Engineer: The binder covers a mostly helical surface of peptidyl-tRNA hydrolase 2, mitochondrial-like, from Myxine glutinosa, along with neighbouring strands and loops. It is a 94-residue minibinder.

The target sequence is MVIRTIDMASTIRAREDGEEKLVLVVRSDLGMRKGKVAAQCAHAAVSAYKRAALHNAEGLQRWEHRGQPKEVLRAQDEKALSYLLTHARILGLQVSPVDDTLRTLIAPGSCTVLGIGPGAAGIIDIVTGHLNRY

The starting binder is MTVKEFIDELLGEYFNKKQEKKLIKLLKKAAKKGDPDALINAMGDVYDEQEDEEKDEENAGKRLFSKKFLKNMIGKIVDIYLESKIELDKMKNQ

Folding the sequences together gives this model.
Amino acid sequence: MVIRTIDMASTIRAREDGEEKLVLVVRSDLGMRKGKVAAQCAHAAVSAYKRAALHNAEGLQRWEHRGQPKEVLRAQDEKALSYLLTHARILGLQVSPVDDTLRTLIAPGSCTVLGIGPGAAGIIDIVTGHLNRY
Amino acid sequence: MTVKEFIDELLGEYFNKKQEKKLIKLLKKAAKKGDPDALINAMGDVYDEQEDEEKDEENAGKRLFSKKFLKNMIGKIVDIYLESKIELDKMKNQ
């Protein structure tokens, strides 16, 4: 009970301190041109929207009401994205990986962008706060 | 539906009129195929084509890629995708 109460207070404070945001993590090792980056990020954002509509409708509504705040960050490679995906899932965040199904840059099925959220900014920062902005 | 007005309002800051004509054509093509994801890919391709065609010094300064520009462009693309999907669903249900 006490341990759970402390955990809930930290969770509540994170939600109250931070608004919802969507983070889009782009692999820096693929050399994607800026238009391709924008397209892959848009695919991730649409997928994140659809997932949030099913699994976090209240968070989605807050995020939309506040102007759909987004951050675009970079990660070194696919291994880094995989670690972020696992970490985000452990914290209960929605994740939306995007792959290059058209095989324009890399092998089919490889993740190019990872969407995290929309969700509490403070919780998302635990996963992505160390990353550089794109 | 006023596709041109829709595109002008949502994309006018990021694409020139030549690019908007390409995007209108691609949106109509995507509507026929029922493939709204193709619009997202086309907007990325059209942006990259412009960068290649307009790599002159006069335009380079006006189109410097920034973190704010990327975020705004992603937001506009998502809005267009959601609107076009709604329009495509209406056309299929008629």

Analyst: All structures and binding effects here are computed predictions, not experimental findings. The binder meets that surface mainly through helices 3 and 4. Each mutant is compared with the incumbent, the best design so far.

Engineer: What happens with G44L and F65Q? The binder's G44 grazes the target's G35, K36 and A39, and its F65 rests against target K34.

Analyst: The mutant ranks worse, and its position on the target is uncertain. Leucine may crowd a tight spot, or glutamine may be a poor substitute for the aromatic ring.

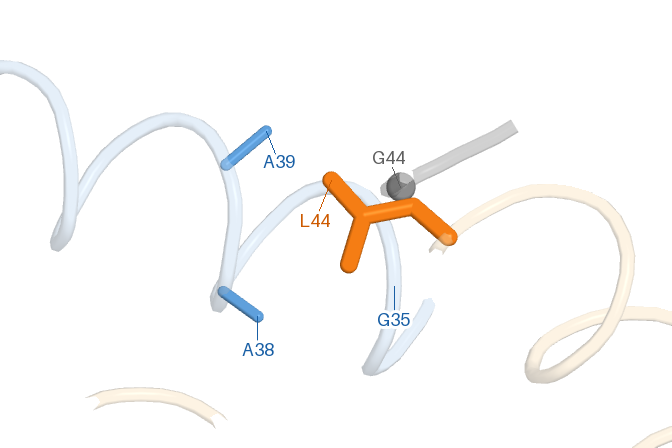
Binder G44L near target G35, A38 and A39, with the old side chain gray, the new one orange and target residues blue. Dashes in these pictures mark polar contacts in a single prediction; the text follows the consensus of the predictions, so the two can differ.

Engineer: And D48S with V78I? Binder D48 lies against target R33 and G35, hydrogen bonding to the backbone of G35 and K36 and, through a backbone bond, to R33. Binder V78 touches target V46.

Analyst: This pair comes out behind in the prediction, with no reliable placement. Aspartate suits backbone amides, which serine may fail to reach, though the larger isoleucine could also be responsible.

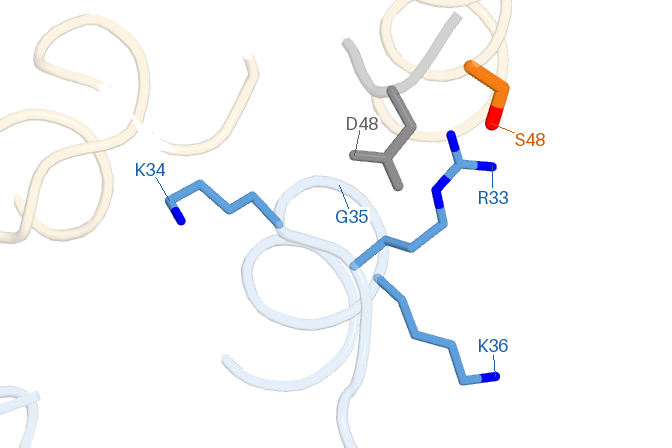
Binder D48S beside target R33, K34, G35 and K36.

Engineer: How about D37H and Y81L? Binder D37 touches target H43, while binder Y81 covers target V46 and hydrogen bonds to K50.

Analyst: Predicted affinity decreases, and the binding mode is unresolved. Losing either the acid near H43 or the tyrosine's ring and hydroxyl could explain it.

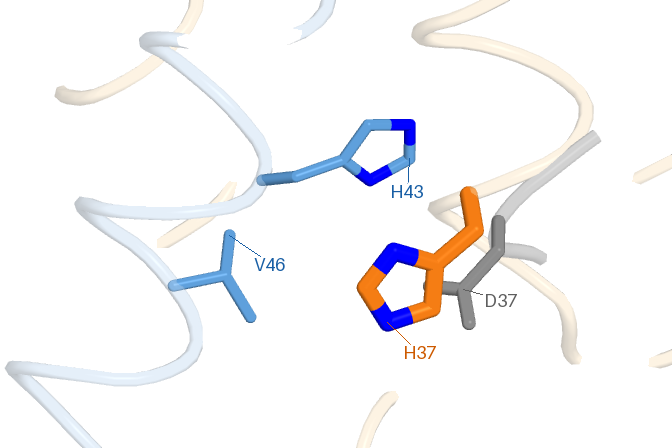
Binder D37H near target H43 and V46.

Engineer: Take K71E and I74V. Binder K71 only brushes the target's K70, E71 and V72, and binder I74 sits against target L24, A38 and C41.

Analyst: That ranks better and becomes the incumbent. The new glutamate lies against target K70 and E71 and forms a salt bridge with R133. The valine keeps A38 and C41, trading L24 for A42. Reversing the charge near an arginine plausibly helps, but the smaller valine may contribute too.

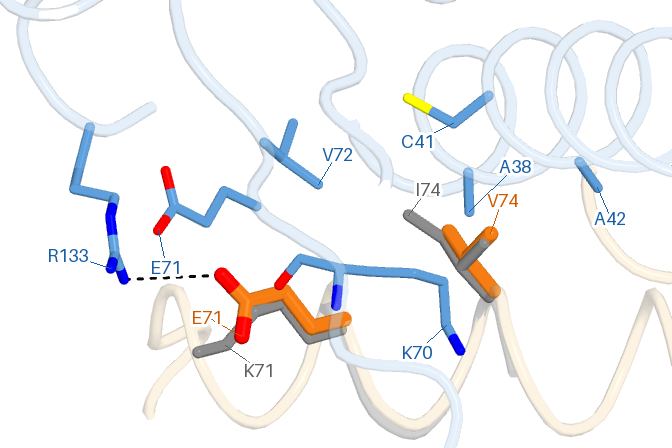
Binder I74V and K71E with target A38, C41, A42, K70, E71, V72 and R133.

Engineer: What about E51K and D52E? Binder E51 forms a salt bridge with target K34, and binder D52 with target R33.

Analyst: Predicted affinity is about unchanged, so the incumbent stays. The lysine loses K34 and just skims R33, while the longer glutamate keeps the R33 bridge and leans against that arginine. Either the K34 bridge matters little or the changes offset each other.

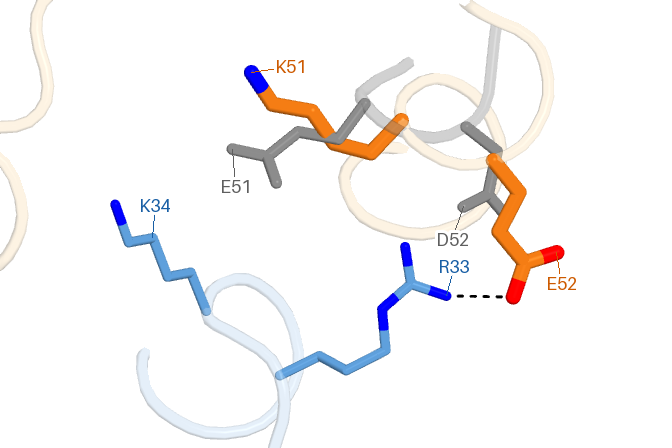
Binder D52E and E51K near target R33 and K34.

Engineer: Consider D37I and E71D. Binder D37 contacts target H43, and binder E71 has that bridge to target R133.

Analyst: The mutant falls far behind in the prediction and has no dependable docking position. Aspartate keeps the charge but may be too short for R133. Isoleucine also removes the acid beside H43, so the cause is ambiguous.

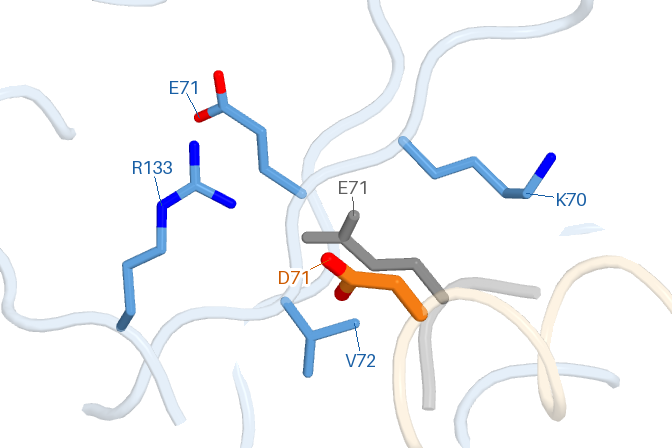
Binder E71D near target K70, E71, V72 and R133.

Engineer: How do G44A and D48E fare? Binder G44 skims target G35, K36 and A39, and binder D48 bonds to the target backbone close by.

Analyst: They rank far worse, and the arrangement of the complex is unclear. Each adds just one carbon, which suggests that at least one of these positions has very little spare room.

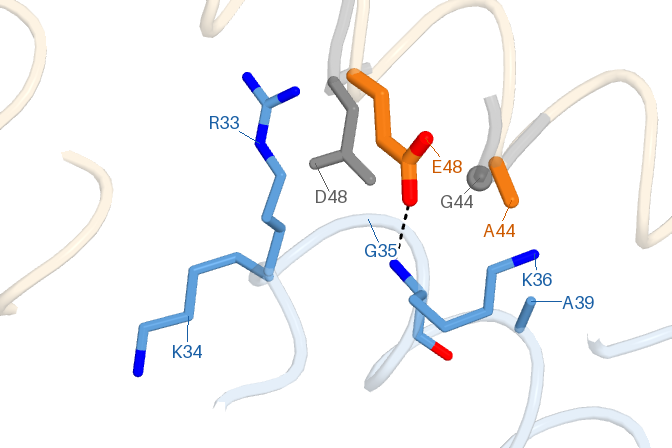
Binder D48E and G44A with target R33, K34, G35, K36 and A39.

Engineer: And K67S alone? Binder K67 presses against target R133, placing positive charges together.

Analyst: Predicted affinity increases greatly, making this the incumbent. The serine hydrogen bonds to the backbone of target V72 and touches Y134, which binder F65 now reaches too. The gain belongs to this mutation, probably through both relieved repulsion and a small polar side chain fitting close to the strand.

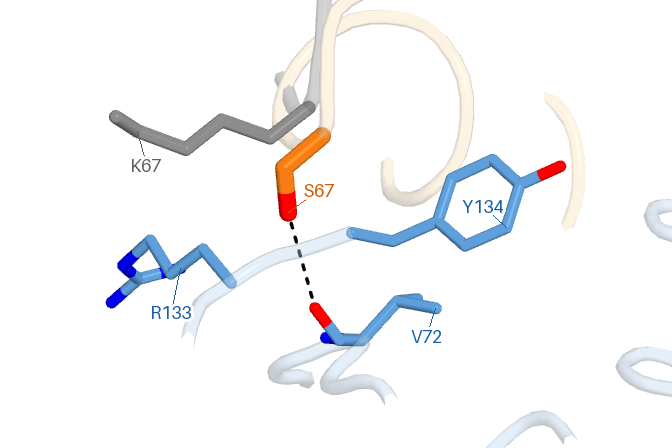
Binder K67S with target V72, R133 and Y134.

Engineer: What of P36L and S66T? Binder P36 is in helix 3 and S66 in the loop before helix 4, and neither consistently touches the target.

Analyst: The pair comes out ahead in the prediction and is carried forward. Neither new residue makes a lasting contact, though binder I77 gains target A38 and binder F65 loses Y134. The contacts don't explain the gain, which may reflect a subtle change in the binder's shape.

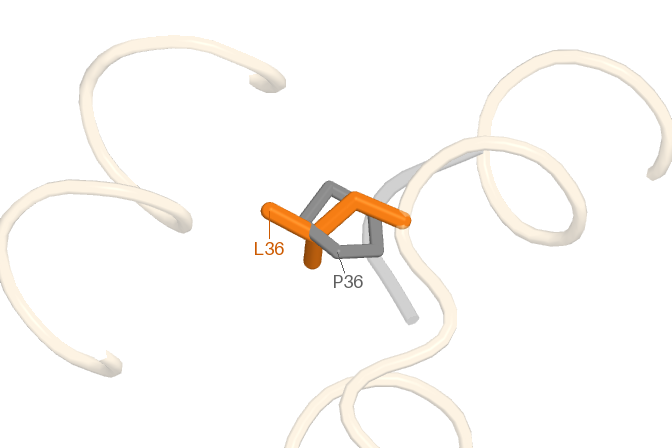
Binder P36L, with no target residue close enough to be drawn.

Engineer: Now N41E with L70Q. Binder N41 hydrogen bonds to target H43, and binder L70 nestles among target V37, A38, V72 and Y134.

Analyst: This ranks far worse, and the binder shifts on the target. The glutamate keeps the H43 bond and adds a salt bridge to K36, but the glutamine leaves the leucine's patch for K34. Binder I40, F65 and E71 lose contacts, while its M73 and V78 find new ones. A polar amide probably suits that hydrophobic patch poorly, although the glutamate may also pull the binder aside.

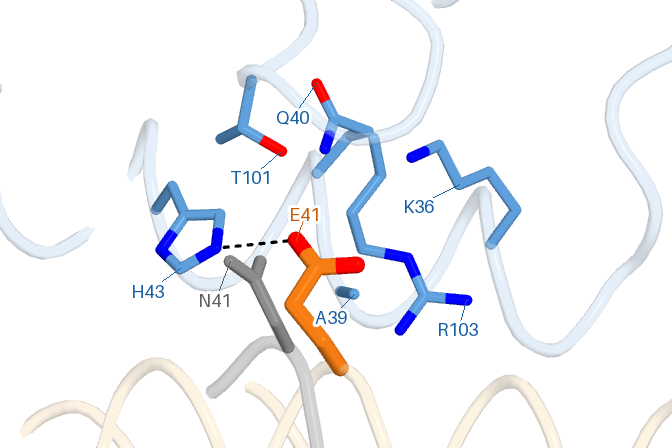
Binder N41E near target K36, A39, H43 and R103.

Engineer: What does Y47N do? Binder Y47 lies over target K34 and G35.

Analyst: Predicted affinity decreases sharply. Asparagine keeps G35 but loses K34. The broad ring likely covers the lysine's hydrocarbon stem in a way a short amide cannot.

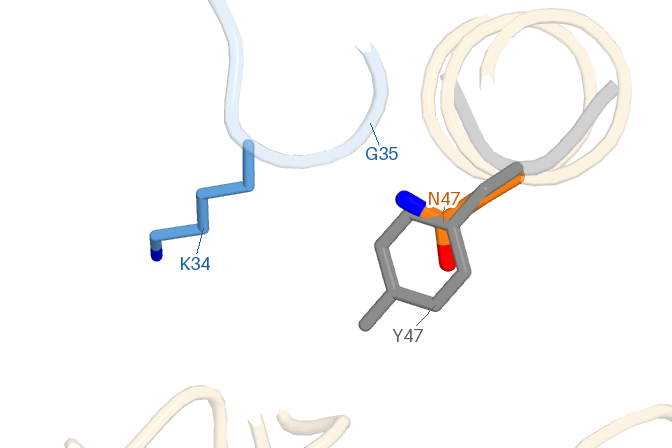
Binder Y47N beside target K34 and G35.

Engineer: And E71R with Y81F? Binder E71 now touches target K70, E71 and V72, bonds to the V72 backbone and pairs with R133. Binder Y81 covers target V46 and K50, hydrogen bonding to the latter.

Analyst: The prediction puts this far behind. Arginine retains only K70, while phenylalanine keeps the packing without the hydrogen bond. Binder F65 regains target Y134, and binder I77 loses A38. A positive charge near R133 is a likely liability, but the missing hydroxyl may share the blame.

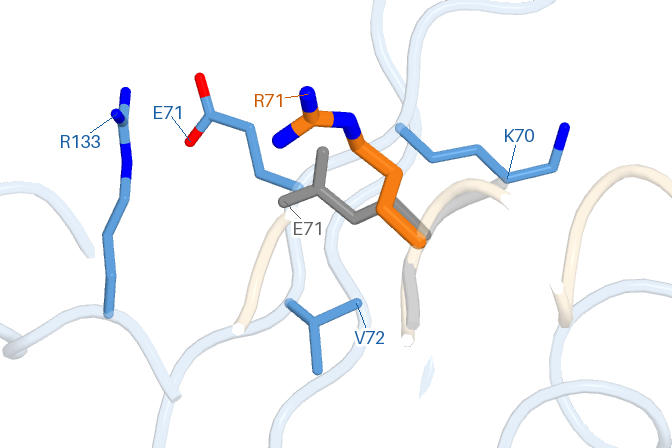
Binder E71R near target K70, E71, V72 and R133.

Engineer: How about F6L and A31I? They sit in binder helices 1 and 2, without persistent target contacts.

Analyst: The mutant ranks better and takes over as incumbent. Both positions stay off the interface, but binder N41 now touches target R103, and binder D45 forms a salt bridge with it. Altered packing within the binder may bring helix 3 closer to that loop.

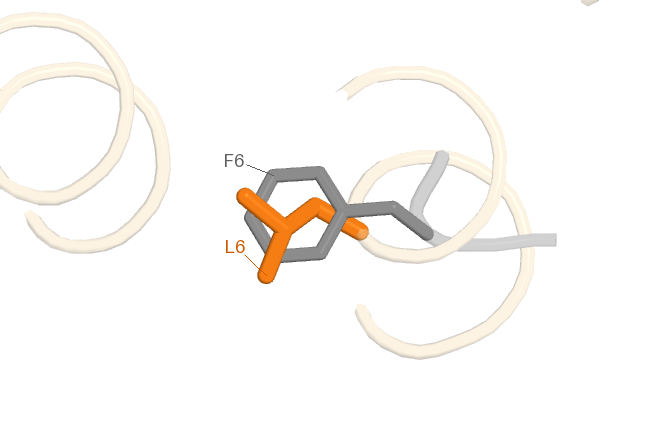
Binder F6L, with no target residue near enough to be shown.

Engineer: Take N41D and M91L. Binder N41 bonds to target H43 and touches R103, while binder M91 has no regular target partner.

Analyst: The ranking is about level, and the incumbent remains. Aspartate preserves those contacts and adds a salt bridge to R103, while the leucine stays clear of the target. The bridge may only repay the cost of stripping water from the charges.

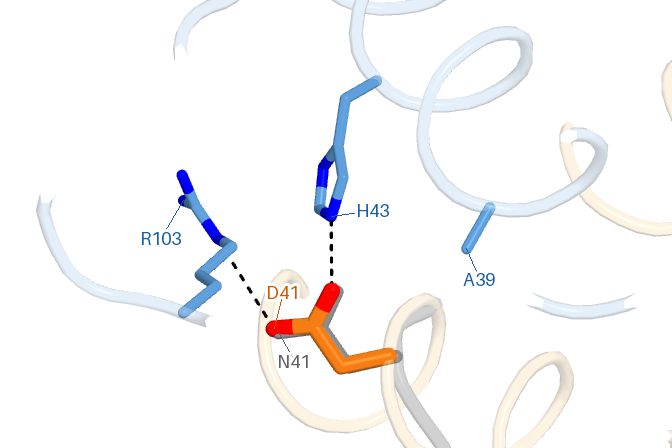
Binder N41D with target A39, H43 and R103.

Engineer: And A30H? Binder A30, in helix 2, makes no sustained contact with the target.

Analyst: Predicted affinity hardly moves, so it isn't kept. Histidine finds no target partner either, and binder N41 loses its touch on target R103, apparently at little cost.

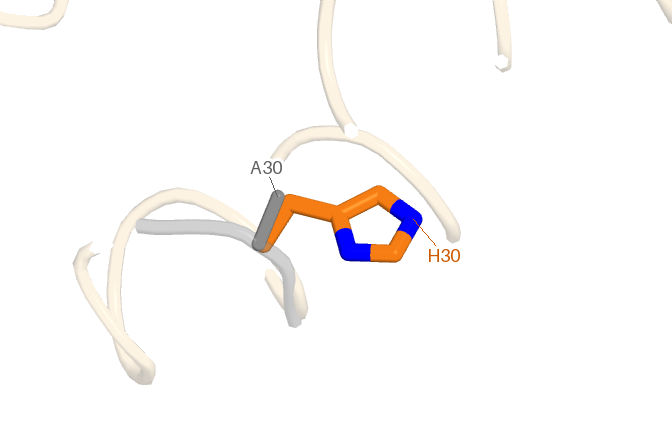
Binder A30H, with no target residue within drawing range.

Engineer: What happens with I40Y and D48Q? Binder I40 sits against target A39, A42 and H43, and binder D48 holds the target's R33 to K36 stretch.

Analyst: The mutant ranks far worse. Tyrosine trades A39 for V46. Glutamine bonds to the backbone of K34 and G35, losing the bonds to R33 and K36. Binder E51 settles against target K34, but binder D37 and N41 lose their H43 interactions, and binder L70 loses V37. The bulky ring may displace helix 3, or glutamine may lack aspartate's fit.

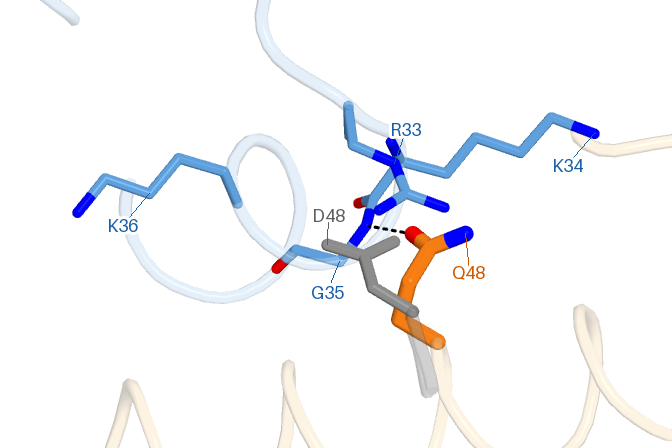
Binder D48Q beside target R33, K34, G35 and K36.

Engineer: Which design is best overall?

Analyst: The incumbent carrying F6L, A31I, P36L, S66T, K67S, K71E and I74V. It ranks far better than the start, and its interface is predicted with confidence.

Its sequence is MTVKELIDELLGEYFNKKQEKKLIKLLKKAIKKGDLDALINAMGDVYDEQEDEEKDEENAGKRLFTSKFLENMVGKIVDIYLESKIELDKMKNQ

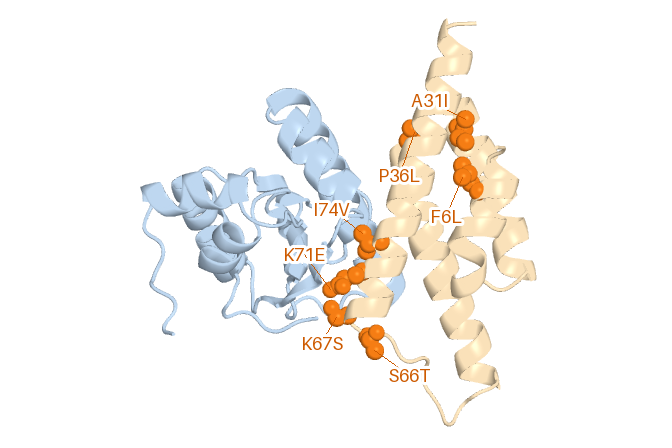
The final complex, with the target pale blue, the binder pale orange and side chains that differ from the start as orange spheres.

Engineer: So what does this target want from a binder?

Analyst: The predictions favor hydrophobic side chains at binder I40, L70, M73, V74, I77 and V78, covering the target helix from V37 to V46. They favor acids facing target arginines, with binder D45 at R103, D52 at R33 and E71 at R133. The clearest evidence, from single mutations, supports a large ring at binder 47 over target K34, and a small polar serine at binder 67 by the target's V72 backbone.

Other preferences rest on paired mutations and are less certain. They favor keeping binder G44 tiny, D48 against the target backbone, D37 and N41 beside target H43, and Y81 bonded to target K50. Avoid positive charge near target R133, a polar residue at binder 70 and extra bulk at binder 40, 44 or 48. An added salt bridge does not by itself promise higher predicted affinity.